Researcher: The target is an EscF/YscF/HrpA family type III secretion needle subunit from Alteromonadales: MAITWSAIEHKVYDTDKGNLKTVSTELQEVADATAGTLDSALADLKNDPNNPAMLANFQASVNEYSVVMSLVATVQKSIKDAMSTIVQKMG

The starting binder is a nanobody, numbered sequentially: EVQLVESGGGQVETGGSLRLSCQASGSTFSRYAMAWFRQRPGKEREFVATILPITRATTYGSSVKGRFTISRDNAKSTVYLQMNSLKPEDTAVYYCYADGARLKSWGQGTQVTVSS

Backbone model:
């Protein structure tokens, strides 16, 4: 039996509107933007490496990237926990 | 270690509004991603909203988007969830979550009950 993301979302969130897929997509877009910001901040620092403002901006971008990636993992874990319950019931 | 205390829960009629607050203890609140999760009766804990510390970028669960607003006040170490146009399906225990990447913390939860 094949389980789709839509069927999993329905069981996990009791909703008829791809809640899980939409949240995963939006969080992934935020993570991608944060990675882009981090890349830009690193380039700026390399271009002006003794500038305290560039260092501060890079450090903030690293922090933002780190916490968004950790948050994505937490959301994904909550999904995995719900999926484990569904799979266990299928055995 | 970060400790989180939620408040503002209670009983409200369908269509009503409520504002949840989550007070954080700790010196690094301004570096934490803050989020709300909820656990509806008989369901697993689900994501509701998040606000990032630097950009203040927000993301919402699809069932609450347009009705709920997350915000933060770094000076008060507090995150808020403004809940408008409440529905019975919003009945849940709402949990505050703080993510500093290395340290993660959950609040004790506050009950929100939306009556018909």
């Amino acid at each position: 039996m094949a389980i789709t993301w839509s069927a999993i979302e329905h069981k996990v969130y009791d909703t008829d509107k791809g809640n899980l897929k939409t949240v995963s997509t939006e969080l992934q877009e935020v993570a991608d933007a944060t990675a882009g910001t981090l890349d830009s901040a690193l380039a700026d620092l390399k271009n002006d490496p003794n500038n305290p403002a560039m260092l501060a901006n890079f450090q903030a971008s690293v922090n933002e990237y780190s916490v968004v990636m950790s948050l994505v993992a937490t959301v994904q874990k909550s999904i995995k926990d719900a999926m484990s319950t569904i799979v266990q019931k299928m055995g | 270690e970060v400790q989180l205390v939620e408040s503002g829960g209670g009983q409200v009629e369908t269509g009503g509004s409520l504002r949840l607050s989550c007070q954080a203890s700790g010196s690094t609140f301004s570096r934490y991603a803050m989020a709300w999760f909820r656990q509806r009766p008989g369901k697993e804990r689900e994501f509701v909203a998040t606000i990032l510390p630097i950009t203040r970028a927000t993301t919402y669960g699809s069932s609450v988007k347009g009705r709920f607003t997350i915000s933060r006040d770094n000076a008060k170490s507090t995150v808020y969830l403004q809940m408008n146009s409440l529905k019975p399906e919003d009945t849940a225990v709402y949990y505050c979550y703080a993510d500093g990447a290395r340290l993660k913390s959950w609040g004790q939860g506050t009950q929100v009950t939306v009556s018909s």

Where does it sit?

Modeller: Across the target's helices, covering Val67, Val68 and Leu71 and the polar Glu64, Ser70 and Thr74. Every structure and binding effect here is computed, not measured. Mutated residues are the nanobody's, and the partners I name are the target's. Each variant is compared with the baseline, the best design so far.

Researcher: In CDR2, Ile54 rests against Ala60 and Glu64. How does isoleucine 54 to glutamine change predicted affinity?

Modeller: It rises, and this becomes the baseline. Glutamine keeps those contacts and adds hydrogen bonds to Asn57 and Ser61, so an amide seems to suit this polar edge.

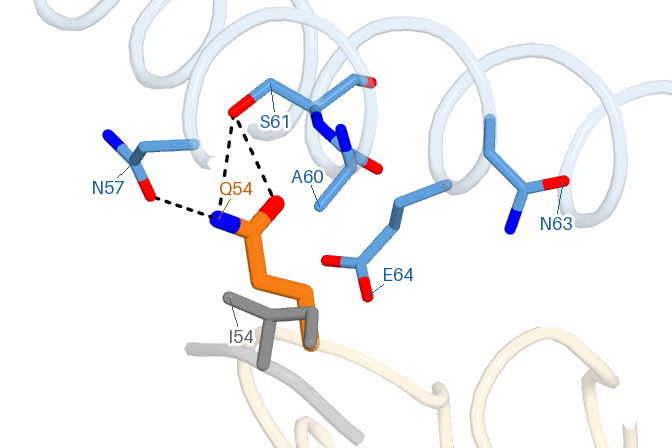
Isoleucine 54 to glutamine near target Asn57, Ser61 and Glu64, with the old side chain gray, the new orange and the target blue. The close-ups each come from a single predicted structure, whose polar contacts are dashed; the discussion ignores those that don't recur across predictions.

Researcher: Ala101 in CDR3 touches Ser66 and Val67. Does alanine 101 to leucine impair binding?

Modeller: Yes, in the prediction. Leucine loses Val67, and the nanobody's Asp99 loses its hydrogen bond to Leu71. The extra bulk probably displaces the loop.

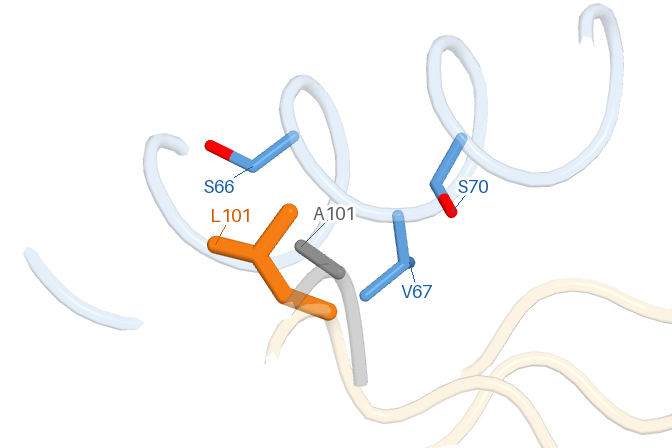
Alanine 101 to leucine near target Ser66 and Val67.

Researcher: In CDR2, Leu52 lies against Glu64 and Val68, while Thr58 has no steady partner. Would you anticipate weaker binding from leucine 52 to histidine with threonine 58 to methionine?

Modeller: Yes, much weaker binding is anticipated, with no reliable placement on the target. Histidine may be too polar beside Val68, but the two effects can't be separated.

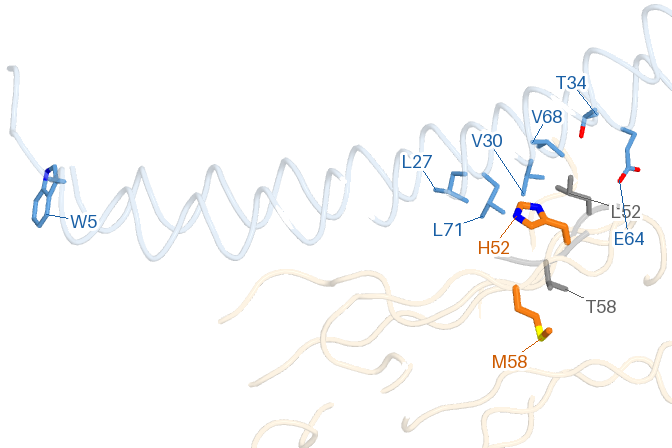
Leucine 52 to histidine and threonine 58 to methionine, with target Trp5, Glu64 and Val68.

Researcher: Ala33 in CDR1 meets Val67. Should alanine 33 to serine be avoided?

Modeller: Yes, predicted binding drops. Serine still touches Val67, but its hydroxyl is probably a poor match for a hydrophobic neighbour.

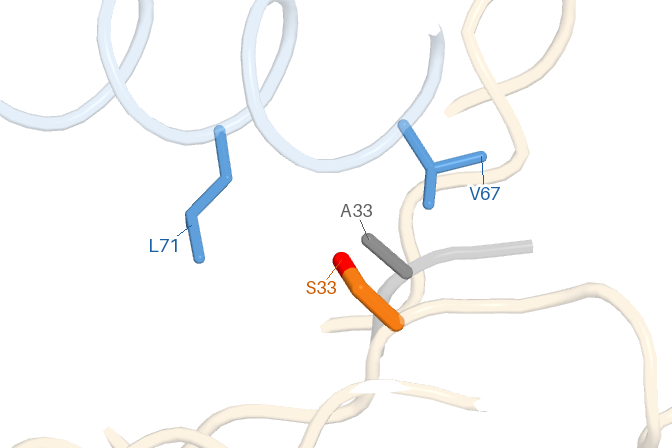
Alanine 33 to serine near target Val67 and Leu71.

Researcher: Tyr97 in CDR3 covers Leu71 and Thr74, hydrogen-bonding to the latter. What does tyrosine 97 to tryptophan do?

Modeller: Predicted affinity falls sharply. Tryptophan touches Thr74 but loses both the hydrogen bond and Leu71, suggesting that tyrosine's shape and hydroxyl matter.

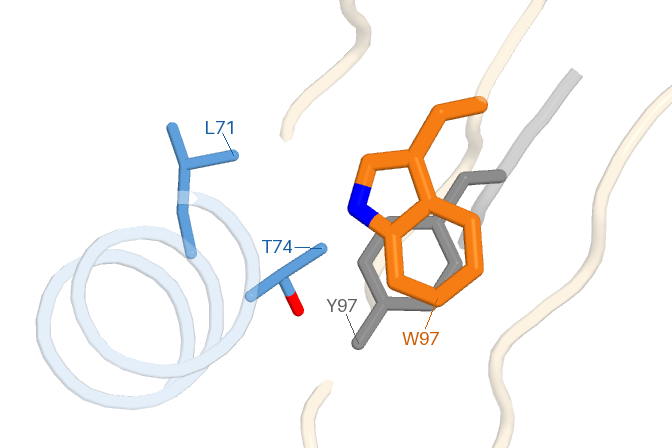
Tyrosine 97 to tryptophan near target Leu71 and Thr74.

Researcher: Back at Ala33, against Val67, does alanine 33 to isoleucine impair binding?

Modeller: Yes, severely in the model, which finds no convincing complex. Taken with serine, this suggests a spot needing something both small and nonpolar.

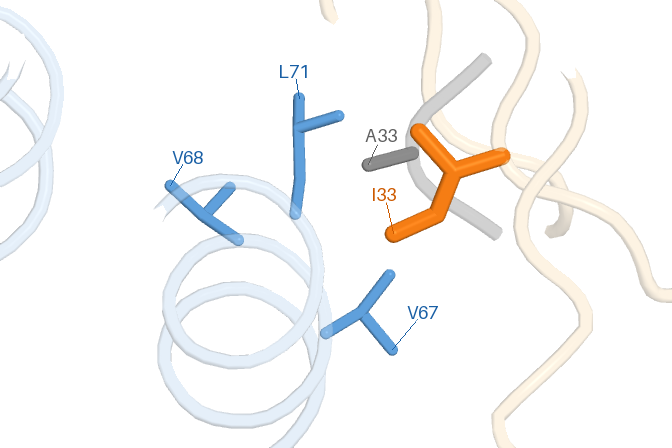
Alanine 33 to isoleucine near target Val67, Val68 and Leu71.

Researcher: With Tyr97 spanning Leu71 and Thr74, would you expect tyrosine 97 to aspartate to bind less well?

Modeller: Yes, far weaker binding is expected, and the docking becomes uncertain. Like tryptophan, aspartate probably can't reproduce tyrosine's fit, and it brings charge near Leu71.

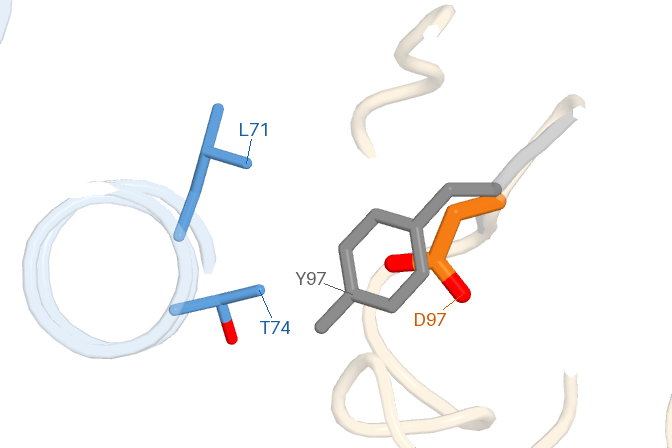
Tyrosine 97 to aspartate, laid onto the baseline pose, with target Leu71 and Thr74.

Researcher: Gly100 in CDR3 only grazes Val67. Should glycine 100 to valine be avoided?

Modeller: Yes, predicted binding drops steeply, leaving no dependable pose. The loop may need glycine's small size or backbone freedom.

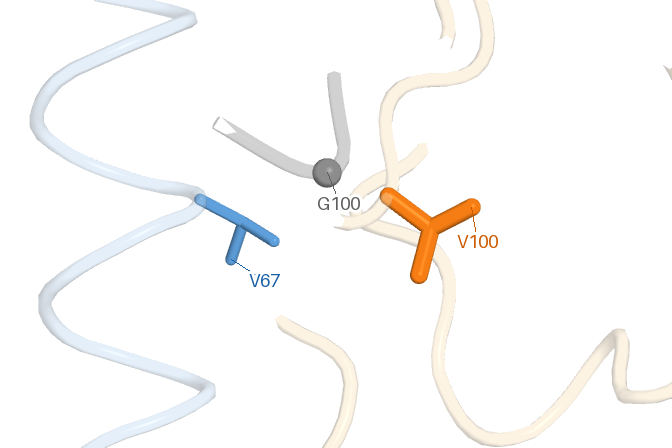
Glycine 100 to valine near target Val67.

Researcher: Pro53 in CDR2 sits against Val67. Describe the effect of proline 53 to threonine.

Modeller: Predicted affinity falls a long way. Threonine hydrogen-bonds to Glu64 but leaves Val67, and the nanobody's Gln54 loses Asn57 and Ala60. Proline probably holds the loop in shape.

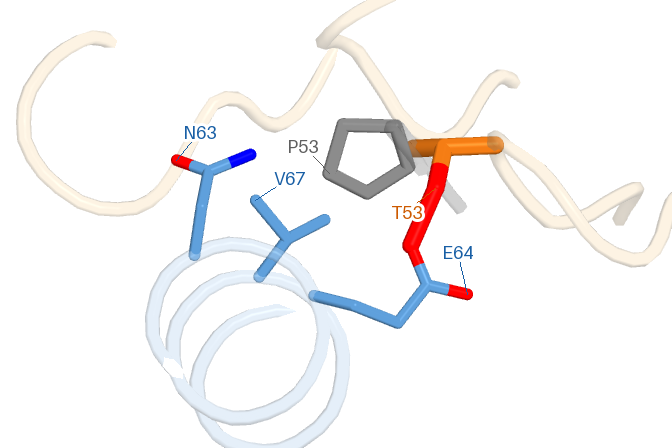
Proline 53 to threonine near target Glu64 and Val67.

Researcher: Thr58 makes no steady contact. Does threonine 58 to tyrosine impair binding?

Modeller: Yes, heavily in the prediction. Tyrosine reaches Thr4, but the nanobody shifts, its Phe47 leaving Val23 and its Gln54 leaving Ser61. The ring may pull it out of register.

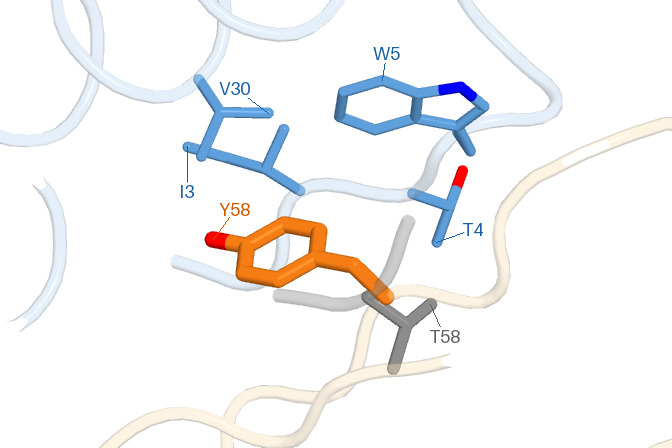
Threonine 58 to tyrosine near target Thr4 and Trp5.

Researcher: At that same unengaged position, would you anticipate weaker binding from threonine 58 to isoleucine?

Modeller: No, comparable binding is anticipated. Isoleucine also finds no lasting partner, and the baseline stays.

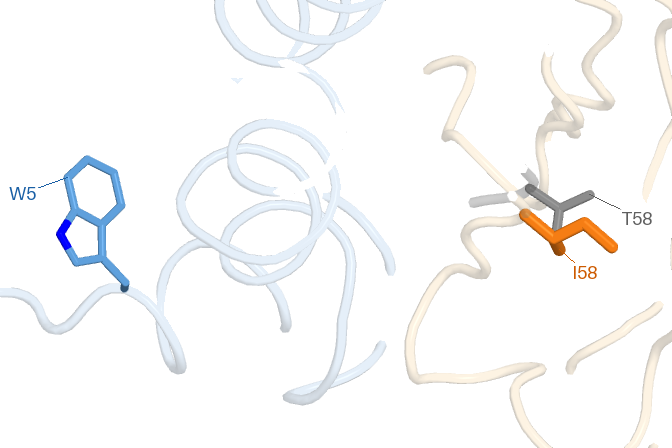
Threonine 58 to isoleucine with target Trp5.

Researcher: Should threonine 58 to arginine be avoided there?

Modeller: Not necessarily; it's predicted to be neutral, so threonine stays. Arginine makes no steady contact either. The position seems tolerant of side chains that leave the pose undisturbed.

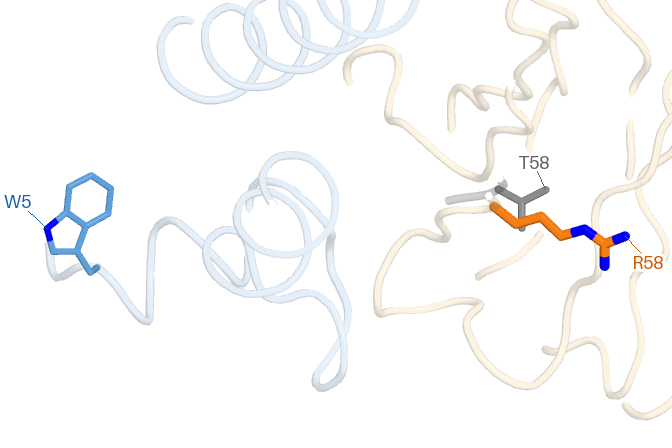
Threonine 58 to arginine with target Trp5.

Researcher: In CDR2, Thr50 touches Leu71, and Thr59 touches Glu26 and Leu27. What follows from threonine 50 to valine with threonine 59 to asparagine?

Modeller: Predicted affinity falls sharply. Valine keeps Leu71, while asparagine touches Val30 and hydrogen-bonds to Glu29 and the Glu26 backbone, but leaves Leu27. That lost packing may outweigh the new bonds, though either mutation could be responsible.

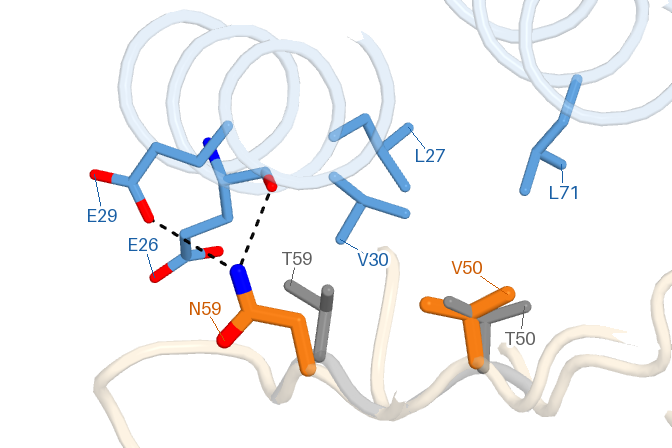
Threonine 50 to valine and threonine 59 to asparagine, with the old binder laid onto the new pose, near target Glu26, Leu27 and Leu71.

Researcher: Ala35 in CDR1 brushes Leu71, and Asp99 in CDR3 hydrogen-bonds to Ser70 and the Leu71 backbone. Does alanine 35 to isoleucine with aspartate 99 to isoleucine impair binding?

Modeller: Yes, predicted binding is badly impaired, and no trustworthy pose emerges. Crowding at 35, lost hydrogen bonds at 99, or both could explain it.

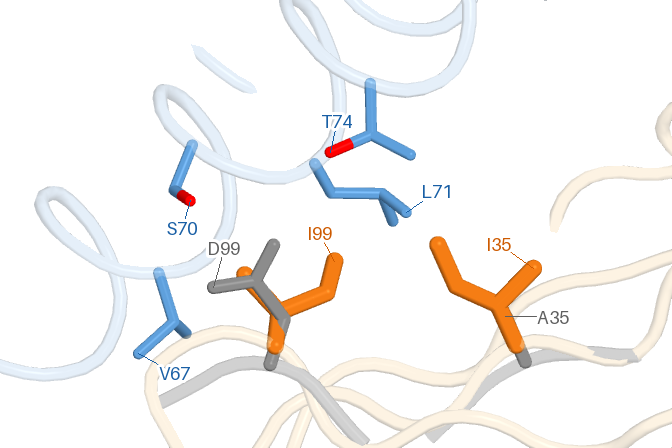
Alanine 35 to isoleucine and aspartate 99 to isoleucine, laid onto the baseline pose, with target Ser70 and Leu71.

Researcher: Arg31 in CDR1 bonds to Asn63 through its backbone, and Asp99 holds Ser70 and Leu71. Would you expect weaker binding from arginine 31 to tyrosine with aspartate 99 to glutamate?

Modeller: Yes, much weaker binding is expected. Tyrosine keeps the Asn63 bond, and glutamate bonds to Ser70 and Thr74, but the nanobody's Ala101 loses Ser66 and Val67. The longer acid may push CDR3 away, though neither mutation is isolated.

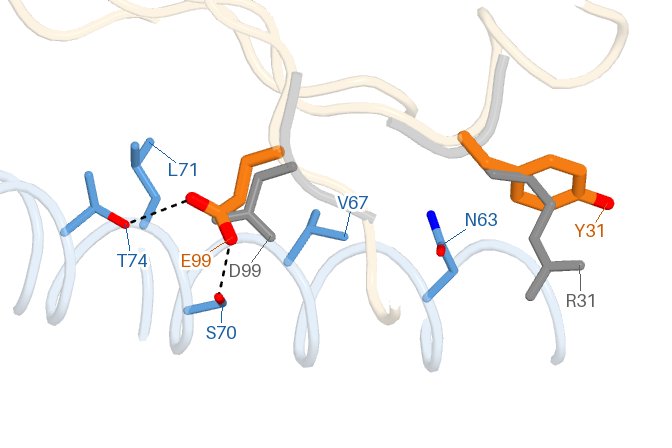
Arginine 31 to tyrosine and aspartate 99 to glutamate near target Asn63, Ser70 and Thr74.

Researcher: Gln54 bonds to Asn57 and Ser61, and Thr59 meets Glu26 and Leu27. Should glutamine 54 to valine with threonine 59 to tyrosine be avoided?

Modeller: Yes, predicted binding drops greatly. Valine retains only Glu64, and tyrosine trades both partners for Val30. Either loss could contribute.

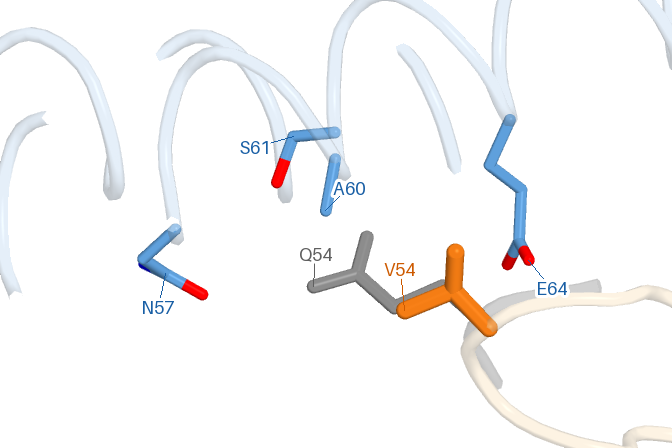
Glutamine 54 to valine near target Asn57, Ser61 and Glu64.

Researcher: Asp99 bonds to Ser70 and Leu71. How does aspartate 99 to glycine, on its own, affect affinity?

Modeller: Predicted affinity falls steeply. Both bonds vanish and glycine just skims Val67. The nanobody's Tyr97 also loses its Thr74 bond and Ala101 its packing, so aspartate appears to position the whole loop.

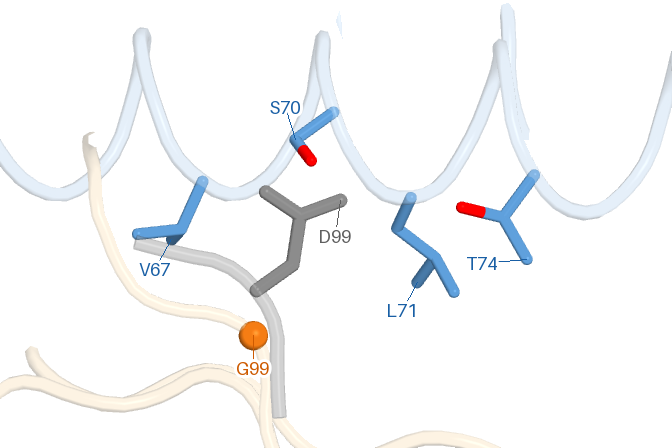
Aspartate 99 to glycine near target Val67, Ser70 and Leu71.

Researcher: In CDR2, Ala57 has no steady partner, and Thr59 touches Glu26 and Leu27. Does alanine 57 to leucine with threonine 59 to valine impair binding?

Modeller: No, it improves predicted binding, and both mutations are kept. Valine retains Glu26 and Leu27, and both new side chains reach Val30, as does the nanobody's Leu52. They probably form a hydrophobic cluster, but the credit can't be divided.

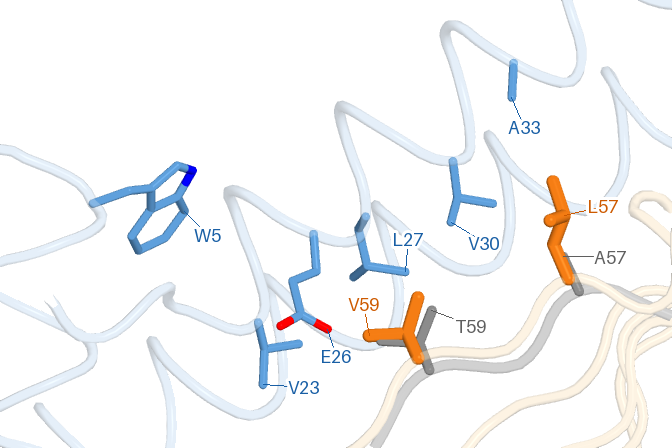
Alanine 57 to leucine and threonine 59 to valine near target Glu26, Leu27 and Val30.

Researcher: Which design is best overall?

Modeller: That one, carrying Gln54, Leu57 and Val59, is predicted to bind far better than the start: EVQLVESGGGQVETGGSLRLSCQASGSTFSRYAMAWFRQRPGKEREFVATILPQTRLTVYGSSVKGRFTISRDNAKSTVYLQMNSLKPEDTAVYYCYADGARLKSWGQGTQVTVSS

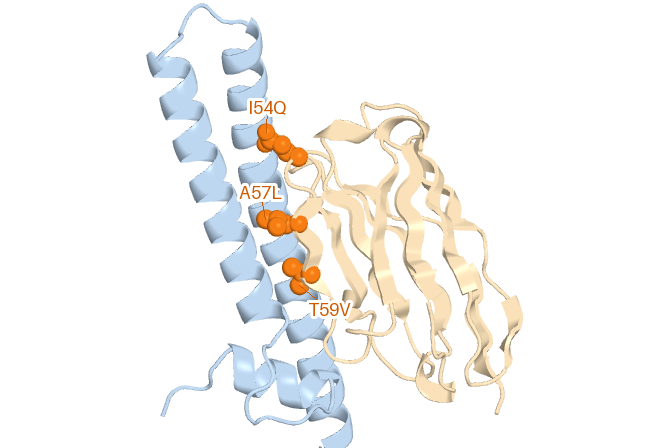
The final complex, target pale blue and binder pale orange, with the changed side chains as orange spheres.

Researcher: What does this target want from a binder?

Modeller: The predictions favor a snug hydrophobic centre with well-placed polar partners around it. Around the target's Val67, they favor a small Ala33, Gly100 and Ala101, with a rigid Pro53. Its Ser70, Leu71 and Thr74 suit Tyr97's ring and hydroxyl and Asp99's short acid. Its Asn57 and Ser61 suit an amide at 54, and its Leu27 and Val30 patch suits aliphatic side chains at 52, 57 and 59.

The predictions argue against added bulk near the target's Val67, tyrosine at the otherwise tolerant position 58, and new hydrogen bonds that come at the cost of existing packing.